The target was an antibiotic biosynthesis monooxygenase from Candidatus Aeolococcus gillhamiae, possibly a single domain of the full protein. The site, approached by an antibody Fv, spanned a helical surface, a neighbouring loop and nearby strands.

Target sequence: MAVAFLFEAEGADGSQYDEVMRGIGRAELDSDTPEGIISHIAGPTATGWRVVDVWESEEQAGRFYGSESFQKAASILPAMQQHSWQLHRLETYKAVRATGA

Starting Fv: VH: EVQLQESGPSLVKPSQTLSLTCSVTGDSFTSGAWSWIRKFPGNKLEYMGYISLGGSAYYHPSLKSRISITRDTSKNQHYLQLSSVTTEDTATYYCANKNSEYWGEGTLVTVSA VL: DIVLTQSPATLSVTPGDSVSLSCRASQSVSIFLHWYQQKSHESPRLLIKYLFNRESGIPSRFSGSGSGTDFTLSINSVETEDFGMYFCQQANALLSTFGGGTKLEIK

Backbone model:
Amino acid sequence: MAVAFLFEAEGADGSQYDEVMRGIGRAELDSDTPEGIISHIAGPTATGWRVVDVWESEEQAGRFYGSESFQKAASILPAMQQHSWQLHRLETYKAVRATGA
Amino acid sequence: EVQLQESGPSLVKPSQTLSLTCSVTGDSFTSGAWSWIRKFPGNKLEYMGYISLGGSAYYHPSLKSRISITRDTSKNQHYLQLSSVTTEDTATYYCANKNSEYWGEGTLVTVSA
Amino acid sequence: DIVLTQSPATLSVTPGDSVSLSCRASQSVSIFLHWYQQKSHESPRLLIKYLFNRESGIPSRFSGSGSGTDFTLSINSVETEDFGMYFCQQANALLSTFGGGTKLEIK
Repeated sequence: MAVAFLFEAEGADGSQYDEVMRGIGRAELDSDTPEGIISHIAGPTATGWRVVDVWESEEQAGRFYGSESFQKAASILPAMQQHSWQLHRLETYKAVRATGA
Repeated sequence: EVQLQESGPSLVKPSQTLSLTCSVTGDSFTSGAWSWIRKFPGNKLEYMGYISLGGSAYYHPSLKSRISITRDTSKNQHYLQLSSVTTEDTATYYCANKNSEYWGEGTLVTVSA
Repeated sequence: DIVLTQSPATLSVTPGDSVSLSCRASQSVSIFLHWYQQKSHESPRLLIKYLFNRESGIPSRFSGSGSGTDFTLSINSVETEDFGMYFCQQANALLSTFGGGTKLEIK
């Protein structure tokens, strides 16, 4: 069952986020995507940074978030608040990518 | 590796304030949130609260009126203060990171008249 | 508060036996369930994080399973070094909680 996660890090910024993405091999769009991820959305908030991930299953999310590579990369971030919920409905629409990868 | 060490008194009188220090070495102190956890006689663990990288503290509701968690980033230390202690606060106190991956050795604090 | 109930309270086994330790949550904790070992006079040691991810250096005889509210730590072929206390922890809420523990002891 698809599951969504919201992460918010007060005081975090885009350069820290970019460093995390480099640390897990995802500096470029769609590069080295974790197995089972459906969607990844990230951006600034008034006081920090926000990420929303959508996964095919909790198991796949747990494998990724508990992985050594992710834990090492994410260690540079301030404390995160986290929230998750099961999806009642998931629709995905195709989007044009800027890089044409 | 991150290493944590608790220090402070082993005996505190009822109604006094318990004050403990956690010293952090290894990875940068500013790379995570730091927490205090205590283990009561009988092996019960209680997550007391944590301080975020930005310096905001979050506390267990049952302790909120008498707990303070603070830090000094220049010394790589964070601190626990628990006021108005009773014999029910007798426990082994641990410092740890927010996700409880790294734990200090623990320090037994006895509250006794 | 999310209550974690561990059972059995004590599990007596012979080295070489395979065992399962139960943790049940009062409500769903999503993927935010971790397992710890604590031996006498030592601090807790993280074994399994995020349901089933073994921490670096943890032997493969340890594995985690479960979902939602029912979780299991399995030890395949218990070794003498495995005796001690085992705790589960939920980190789904802003402030986490721990189970009451299971003591694994030699028969």

All structures were computed, and every effect on binding described here came from a calculated interface score rather than an experiment. Numbering runs sequentially along each chain and follows no antibody scheme. Fv residues are marked heavy or light, and unmarked residues belong to the target.

The light chain made most of the initial contacts. In CDR-L1, light S30 hydrogen-bonded to E58 and S84, light I31 lay against F5, E58, G62 and Y65, and light F32 met F5 and Q82. In CDR-L2, light Y50, light F52 and light N53 covered the helical surface between E59 and G66, while the backbone of light A91 in CDR-L3 hydrogen-bonded to Q82. Heavy L53 and heavy K98 reached the loop at P78 and A79, respectively.

## Step 1

Heavy L53->A/heavy N99->Y/light S30->D ranked worse than the starting sequence. The variant could not be placed reliably on the target, so its contacts were unknown. In the parent, heavy L53 rested on P78, heavy N99 in CDR-H3 only grazed Q71, and light S30 hydrogen-bonded to E58 and S84. An aspartate beside E58 might have been repelled, but the three mutations could not be separated.

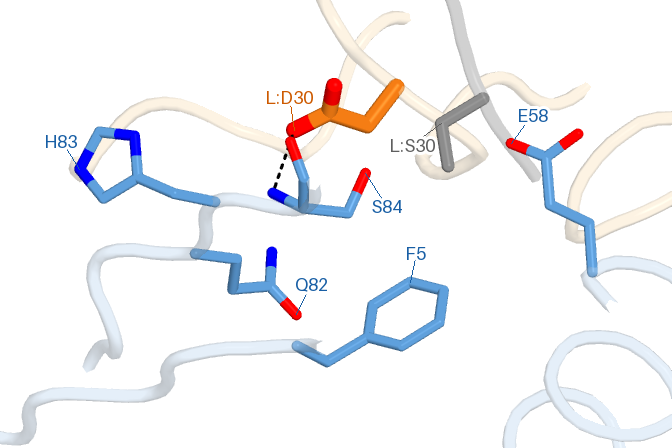
Light S30->D near F5, E58, Q82 and S84, with the old side chain in gray, the new one in orange and target residues in blue. In every panel, a dashed line is a polar contact in that particular model; the description keeps to bonds found in a majority of the models.

## Step 2

With light F32->L/light K49->Y, the modelled interaction got weaker. Light F32 had lain against F5 and Q82, whereas light K49, a framework residue, was at the margin of the interface near G66 and Q71. No dependable binding geometry emerged. Leucine retained hydrophobicity but lacked the flat ring suited to contact with F5, a possible cost that was confounded with the framework mutation.

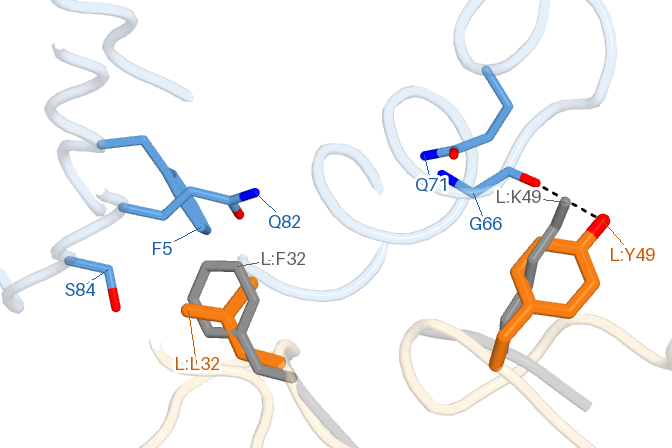
Light F32->L/light K49->Y with target residues F5, G66, Q71, Q82 and S84.

## Step 3

Light F32->R alone was inferior by the score. The model again failed to settle on an orientation, and this time the loss could be assigned to one position. A flexible, charged side chain was presumably a poor substitute for an aromatic ring next to the nonpolar F5.

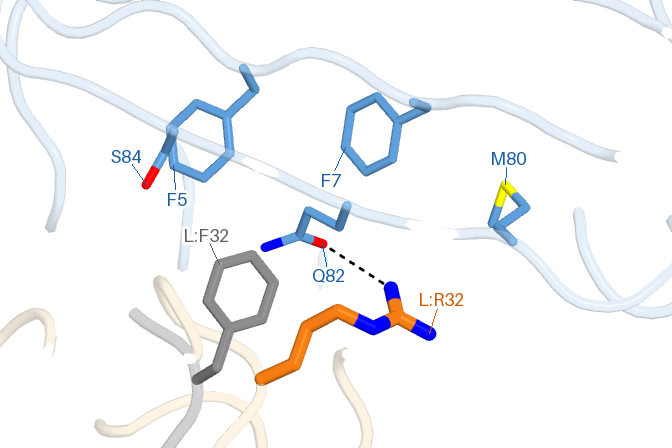
Light F32->R among target residues F5, F7, M80, Q82 and S84.

## Step 4

The pair heavy K98->Y/light F32->T also ranked worse, and its placement was uncertain. Heavy K98 in CDR-H3 had contacted A79, and tyrosine put a rigid ring in place of its flexible chain. Threonine at light 32 was probably too short to span F5 and Q82, although either mutation could have been responsible. The starting sequence remained the parent.

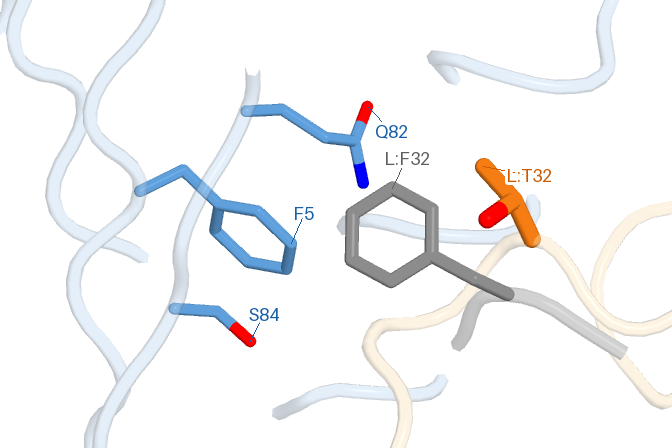
Light F32->T beside target residues F5, Q82 and S84.

## Step 5

Heavy Y58->E/light F52->W/light N53->H gave a weaker modelled interaction. In the parent, heavy Y58 in CDR-H2 made only glancing contact with Q81. Light F52 lay across E59 and R63, and light N53 hydrogen-bonded to the G62 backbone while touching G66. Two enlarged side chains may have crowded the helix, but without a trustworthy model of the complex this remained conjecture.

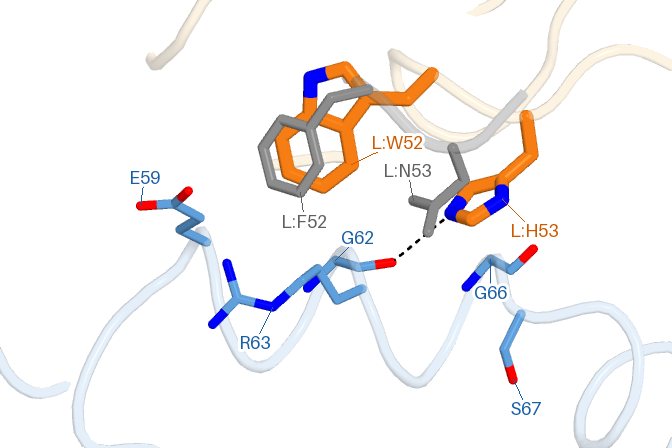
Light F52->W/light N53->H with target residues E59, G62, R63, G66 and S67.

## Step 6

Light A91->S ranked better and became the parent sequence. This CDR-L3 residue hydrogen-bonded to Q82 through its backbone both before and after the mutation. Serine added a hydroxyl with little extra bulk, but it made no new target contact, so the contacts did not explain the gain.

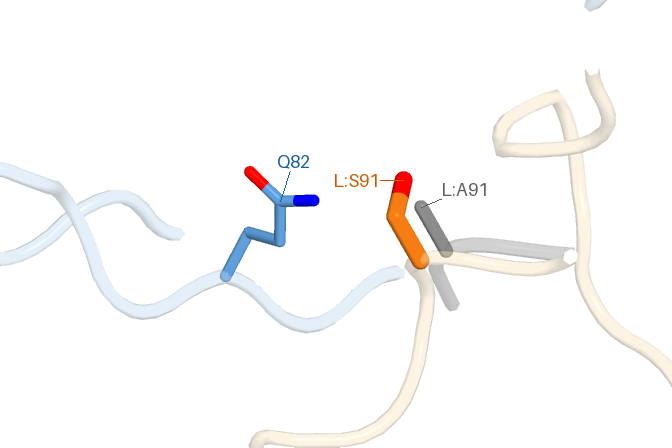
Light A91->S next to target residue Q82.

## Step 7

The modelled interaction got stronger with heavy S56->Y, which was carried forward. Serine at this CDR-H2 position had no persistent partner on the target. Tyrosine hydrogen-bonded to Q16 and lay against L77 and P78. It probably suited the spot because its ring could cover the nonpolar loop residues while holding a hydroxyl out toward the glutamine.

The Fv also shifted. Heavy L53 gained contact with S75, including a hydrogen bond between their backbones, and heavy Y58 met P78. In exchange, light I31 left G62 and Y65, and light N53 lost its bond to the G62 backbone.

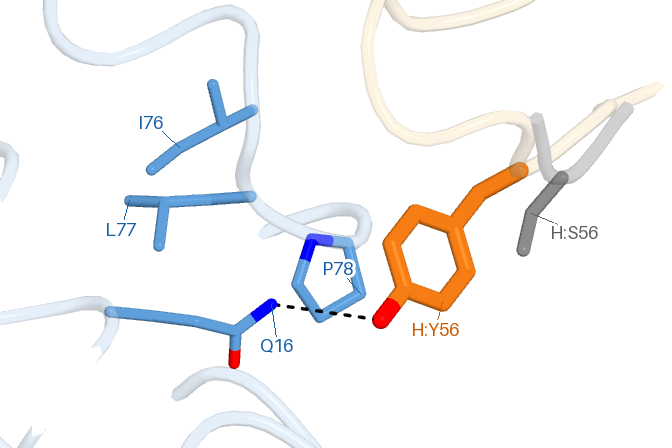
Heavy S56->Y with target residues Q16, I76, L77 and P78, the old binder being superimposed on the new pose.

## Step 8

Heavy Y56->L/heavy E101->Q was inferior to the new parent by the score. Leucine kept none of the tyrosine's contacts with Q16, L77 and P78. In CDR-H3, heavy E101 had only brushed G66, and glutamine found no lasting partner.

The Fv moved again, giving up the contacts of heavy L53 with S75 and of heavy Y58 with P78. Light I31 regained Y65, light N53 recovered its bond to G62, and light F32 reached F7. This partial reversal of the previous step suggested that hydrophobicity alone was insufficient at heavy 56, although the second mutation may have contributed.

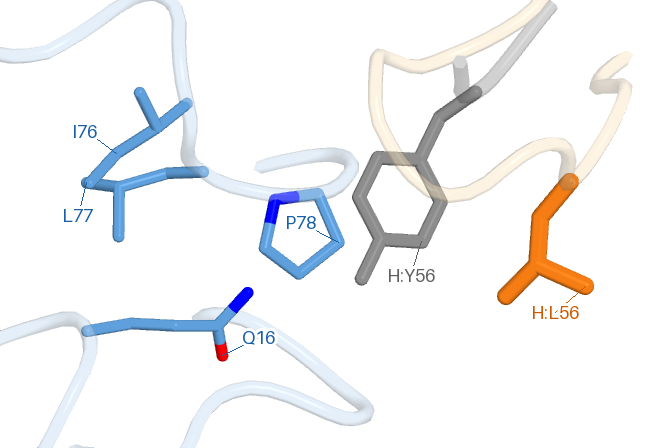
Heavy Y56->L near target residues Q16, I76, L77 and P78.

## Step 9

Heavy N99->G/light L51->K was superior by the score, and both mutations entered the parent sequence. Heavy N99 had by then formed a hydrogen bond and close contact with Q71, which glycine gave up. In CDR-L2, light L51 had scarcely reached E58, whereas lysine formed a salt bridge with it.

Elsewhere, light F32 gained F7 and light L94 gained Q81, while heavy Y58 lost its contact with P78 and a hydrogen bond to the A79 backbone. Pairing a positive charge with the acidic helix was a plausible source of the gain, but neither mutation was tested alone.

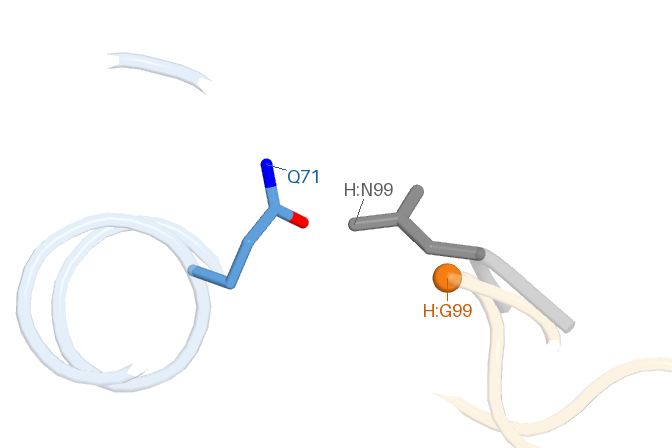
Heavy N99->G beside target residue Q71.

## Step 10

Heavy A33->E made the modelled interaction much weaker. This CDR-H1 position had only marginal contact with S75 as either alanine or glutamate. The losses appeared in CDR-H2, where heavy L53 lost its backbone bond to S75, and heavy Y56 lost its bond to Q16 and its contact with L77. The larger, charged side chain seemed to disturb the seating of that loop while adding nothing of its own.

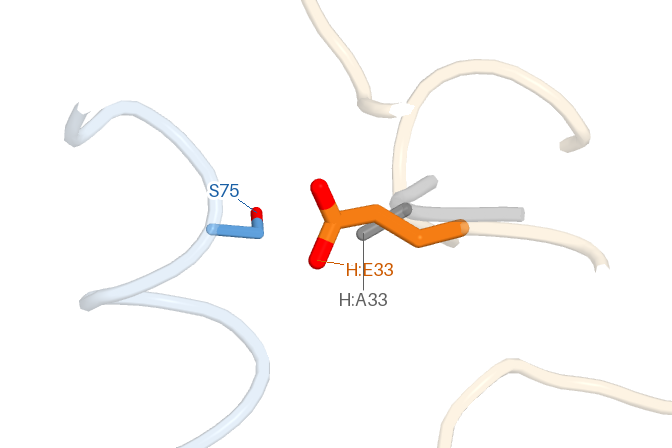
Heavy A33->E near target residue S75.

## Step 11

Light S91->P ranked far worse. The backbone hydrogen bond from this position to Q82 disappeared, as did that of the adjacent light N92, and light I31 lost A61. Heavy Y58 regained its bond to the A79 backbone, which did not compensate. Proline lacks an amide hydrogen and restricts the main chain, and either property could have spoiled the alignment of CDR-L3 with the target strand.

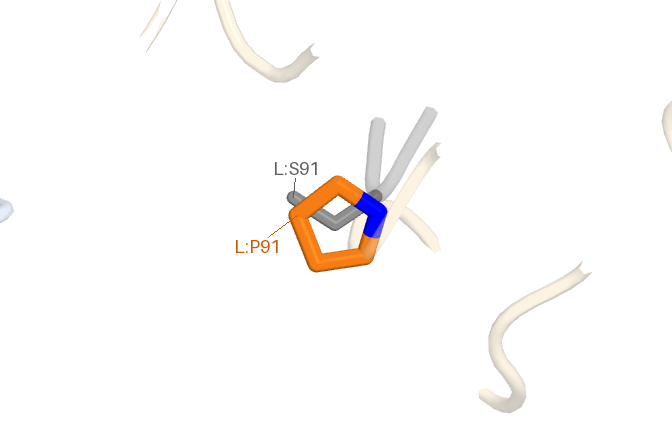
Light S91->P, with no target residue close enough to be drawn.

## Step 12

The combination light F32->I/light S91->R was far inferior by the score and yielded no credible docked arrangement. In the parent, light F32 contacted F5, F7 and Q82, and the backbone of light S91 bonded to Q82. Removing the ring and introducing a long, charged side chain thus altered two positions facing the same target residue. Their separate costs were unknown.

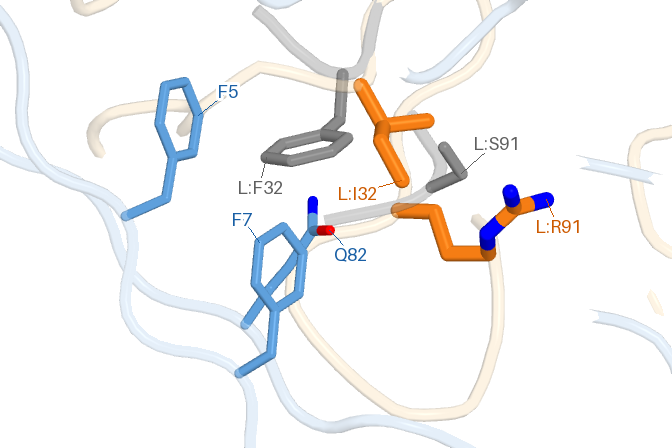
Light F32->I/light S91->R with target residues F5, F7 and Q82.

## Step 13

Heavy L53->A/heavy E101->G/light N53->V strengthened the modelled interaction and became the parent sequence. Alanine at heavy 53 preserved the backbone bond to S75 and the contacts with S75 and I76, so the longer leucine appeared dispensable. Heavy 101 had no consistent target contact before or after. Light N53, which in this parent bonded to the G62 backbone and touched R63, gave way to a valine lying against both residues.

Valine may have fitted the surface offered by glycine and the aliphatic part of arginine, but the contacts did not single out a cause. Heavy L53->A had also been part of the lower-ranked variant in step 1, a reminder that a combined result need not apply to each mutation.

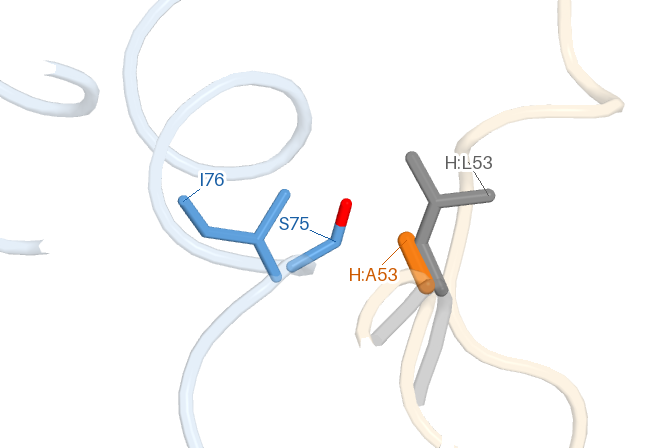
Heavy L53->A against target residues S75 and I76.

## Step 14

With heavy Y56->Q/light F32->L/light N92->H, the design ranked far worse. Glutamine at heavy 56 lost Q16, L77 and P78, and leucine at light 32 kept Q82 but lost F5 and F7. Light N92 had been only loosely associated with Q82, and histidine gained a hydrogen bond to its backbone. Also lost were the bonds of heavy Y50 to the A79 backbone and of heavy A53 to the S75 backbone, along with the contact of light I31 with A61. The removal of an aromatic ring from each chain probably outweighed the new bond.

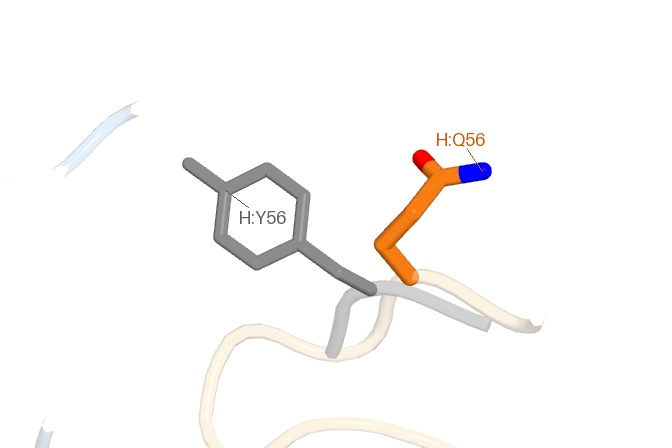
Heavy Y56->Q, with the old binder superimposed on the new pose and no target residue near enough to be drawn.

## Step 15

Heavy A33->L/heavy Y56->N weakened the modelled interaction. Leucine at heavy 33, like alanine, only skimmed S75, and asparagine at heavy 56 held none of the contacts with Q16, L77 and P78. Heavy A53 lost its contact and backbone bond with S75, and heavy Y50 lost its bond to the A79 backbone. Added bulk at heavy 33 and shorter reach at heavy 56 were both consistent with earlier losses, and their shares could not be resolved.

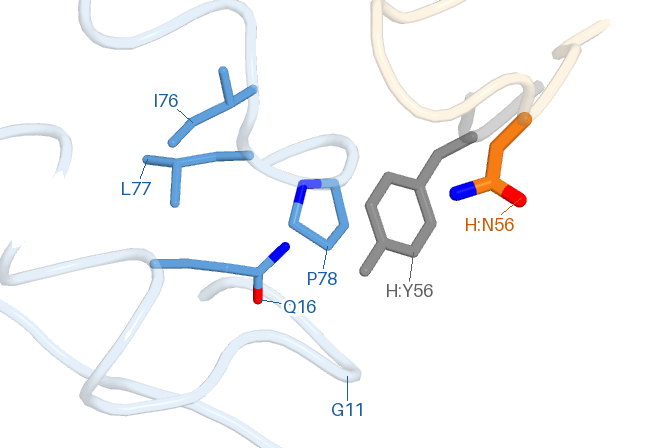
Heavy Y56->N with target residues G11, Q16, I76, L77 and P78.

## Final design and target preferences

The best design was that of step 13, which ranked far better than the start and had a confidently predicted interface. It carried heavy L53->A/heavy S56->Y/heavy N99->G/heavy E101->G and light L51->K/light N53->V/light A91->S.

Final Fv: VH: EVQLQESGPSLVKPSQTLSLTCSVTGDSFTSGAWSWIRKFPGNKLEYMGYISAGGYAYYHPSLKSRISITRDTSKNQHYLQLSSVTTEDTATYYCANKGSGYWGEGTLVTVSA VL: DIVLTQSPATLSVTPGDSVSLSCRASQSVSIFLHWYQQKSHESPRLLIKYKFVRESGIPSRFSGSGSGTDFTLSINSVETEDFGMYFCQQSNALLSTFGGGTKLEIK

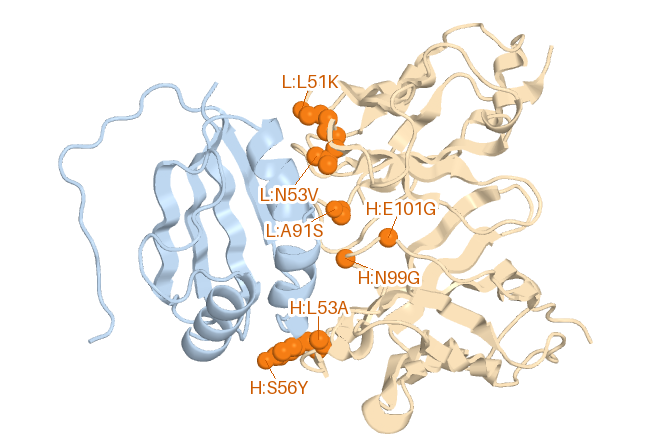
The final complex, with the target in pale blue, the Fv in pale orange and side chains that differ from the start as orange spheres.

The predictions favored an aromatic residue on each chain: tyrosine at heavy 56, covering L77 and P78 and bonding to Q16, and phenylalanine at light 32, against F5, F7 and Q82. Every variant that replaced either ring ranked worse, although only light F32->R did so as a single mutation.

Main-chain hydrogen bonds supported these contacts. The backbones of heavy S31 and heavy A53 bonded to S75, that of heavy G54 to I76, and that of light S91 to Q82, while the heavy Y50 side chain bonded to the A79 backbone. Small residues were favored at heavy 33 and light 91, and alanine sufficed at heavy 53.

Along the helix, the best model paired lysine at light 51 with E58 and valine at light 53 with G62 and R63, though both arrived alongside other mutations. Light I31, light Y50 and light F52 supplied further nonpolar and aromatic surface there. The predictions argued most clearly against glutamate at heavy 33, proline at light 91, and the loss of the ring at light 32 or heavy 56.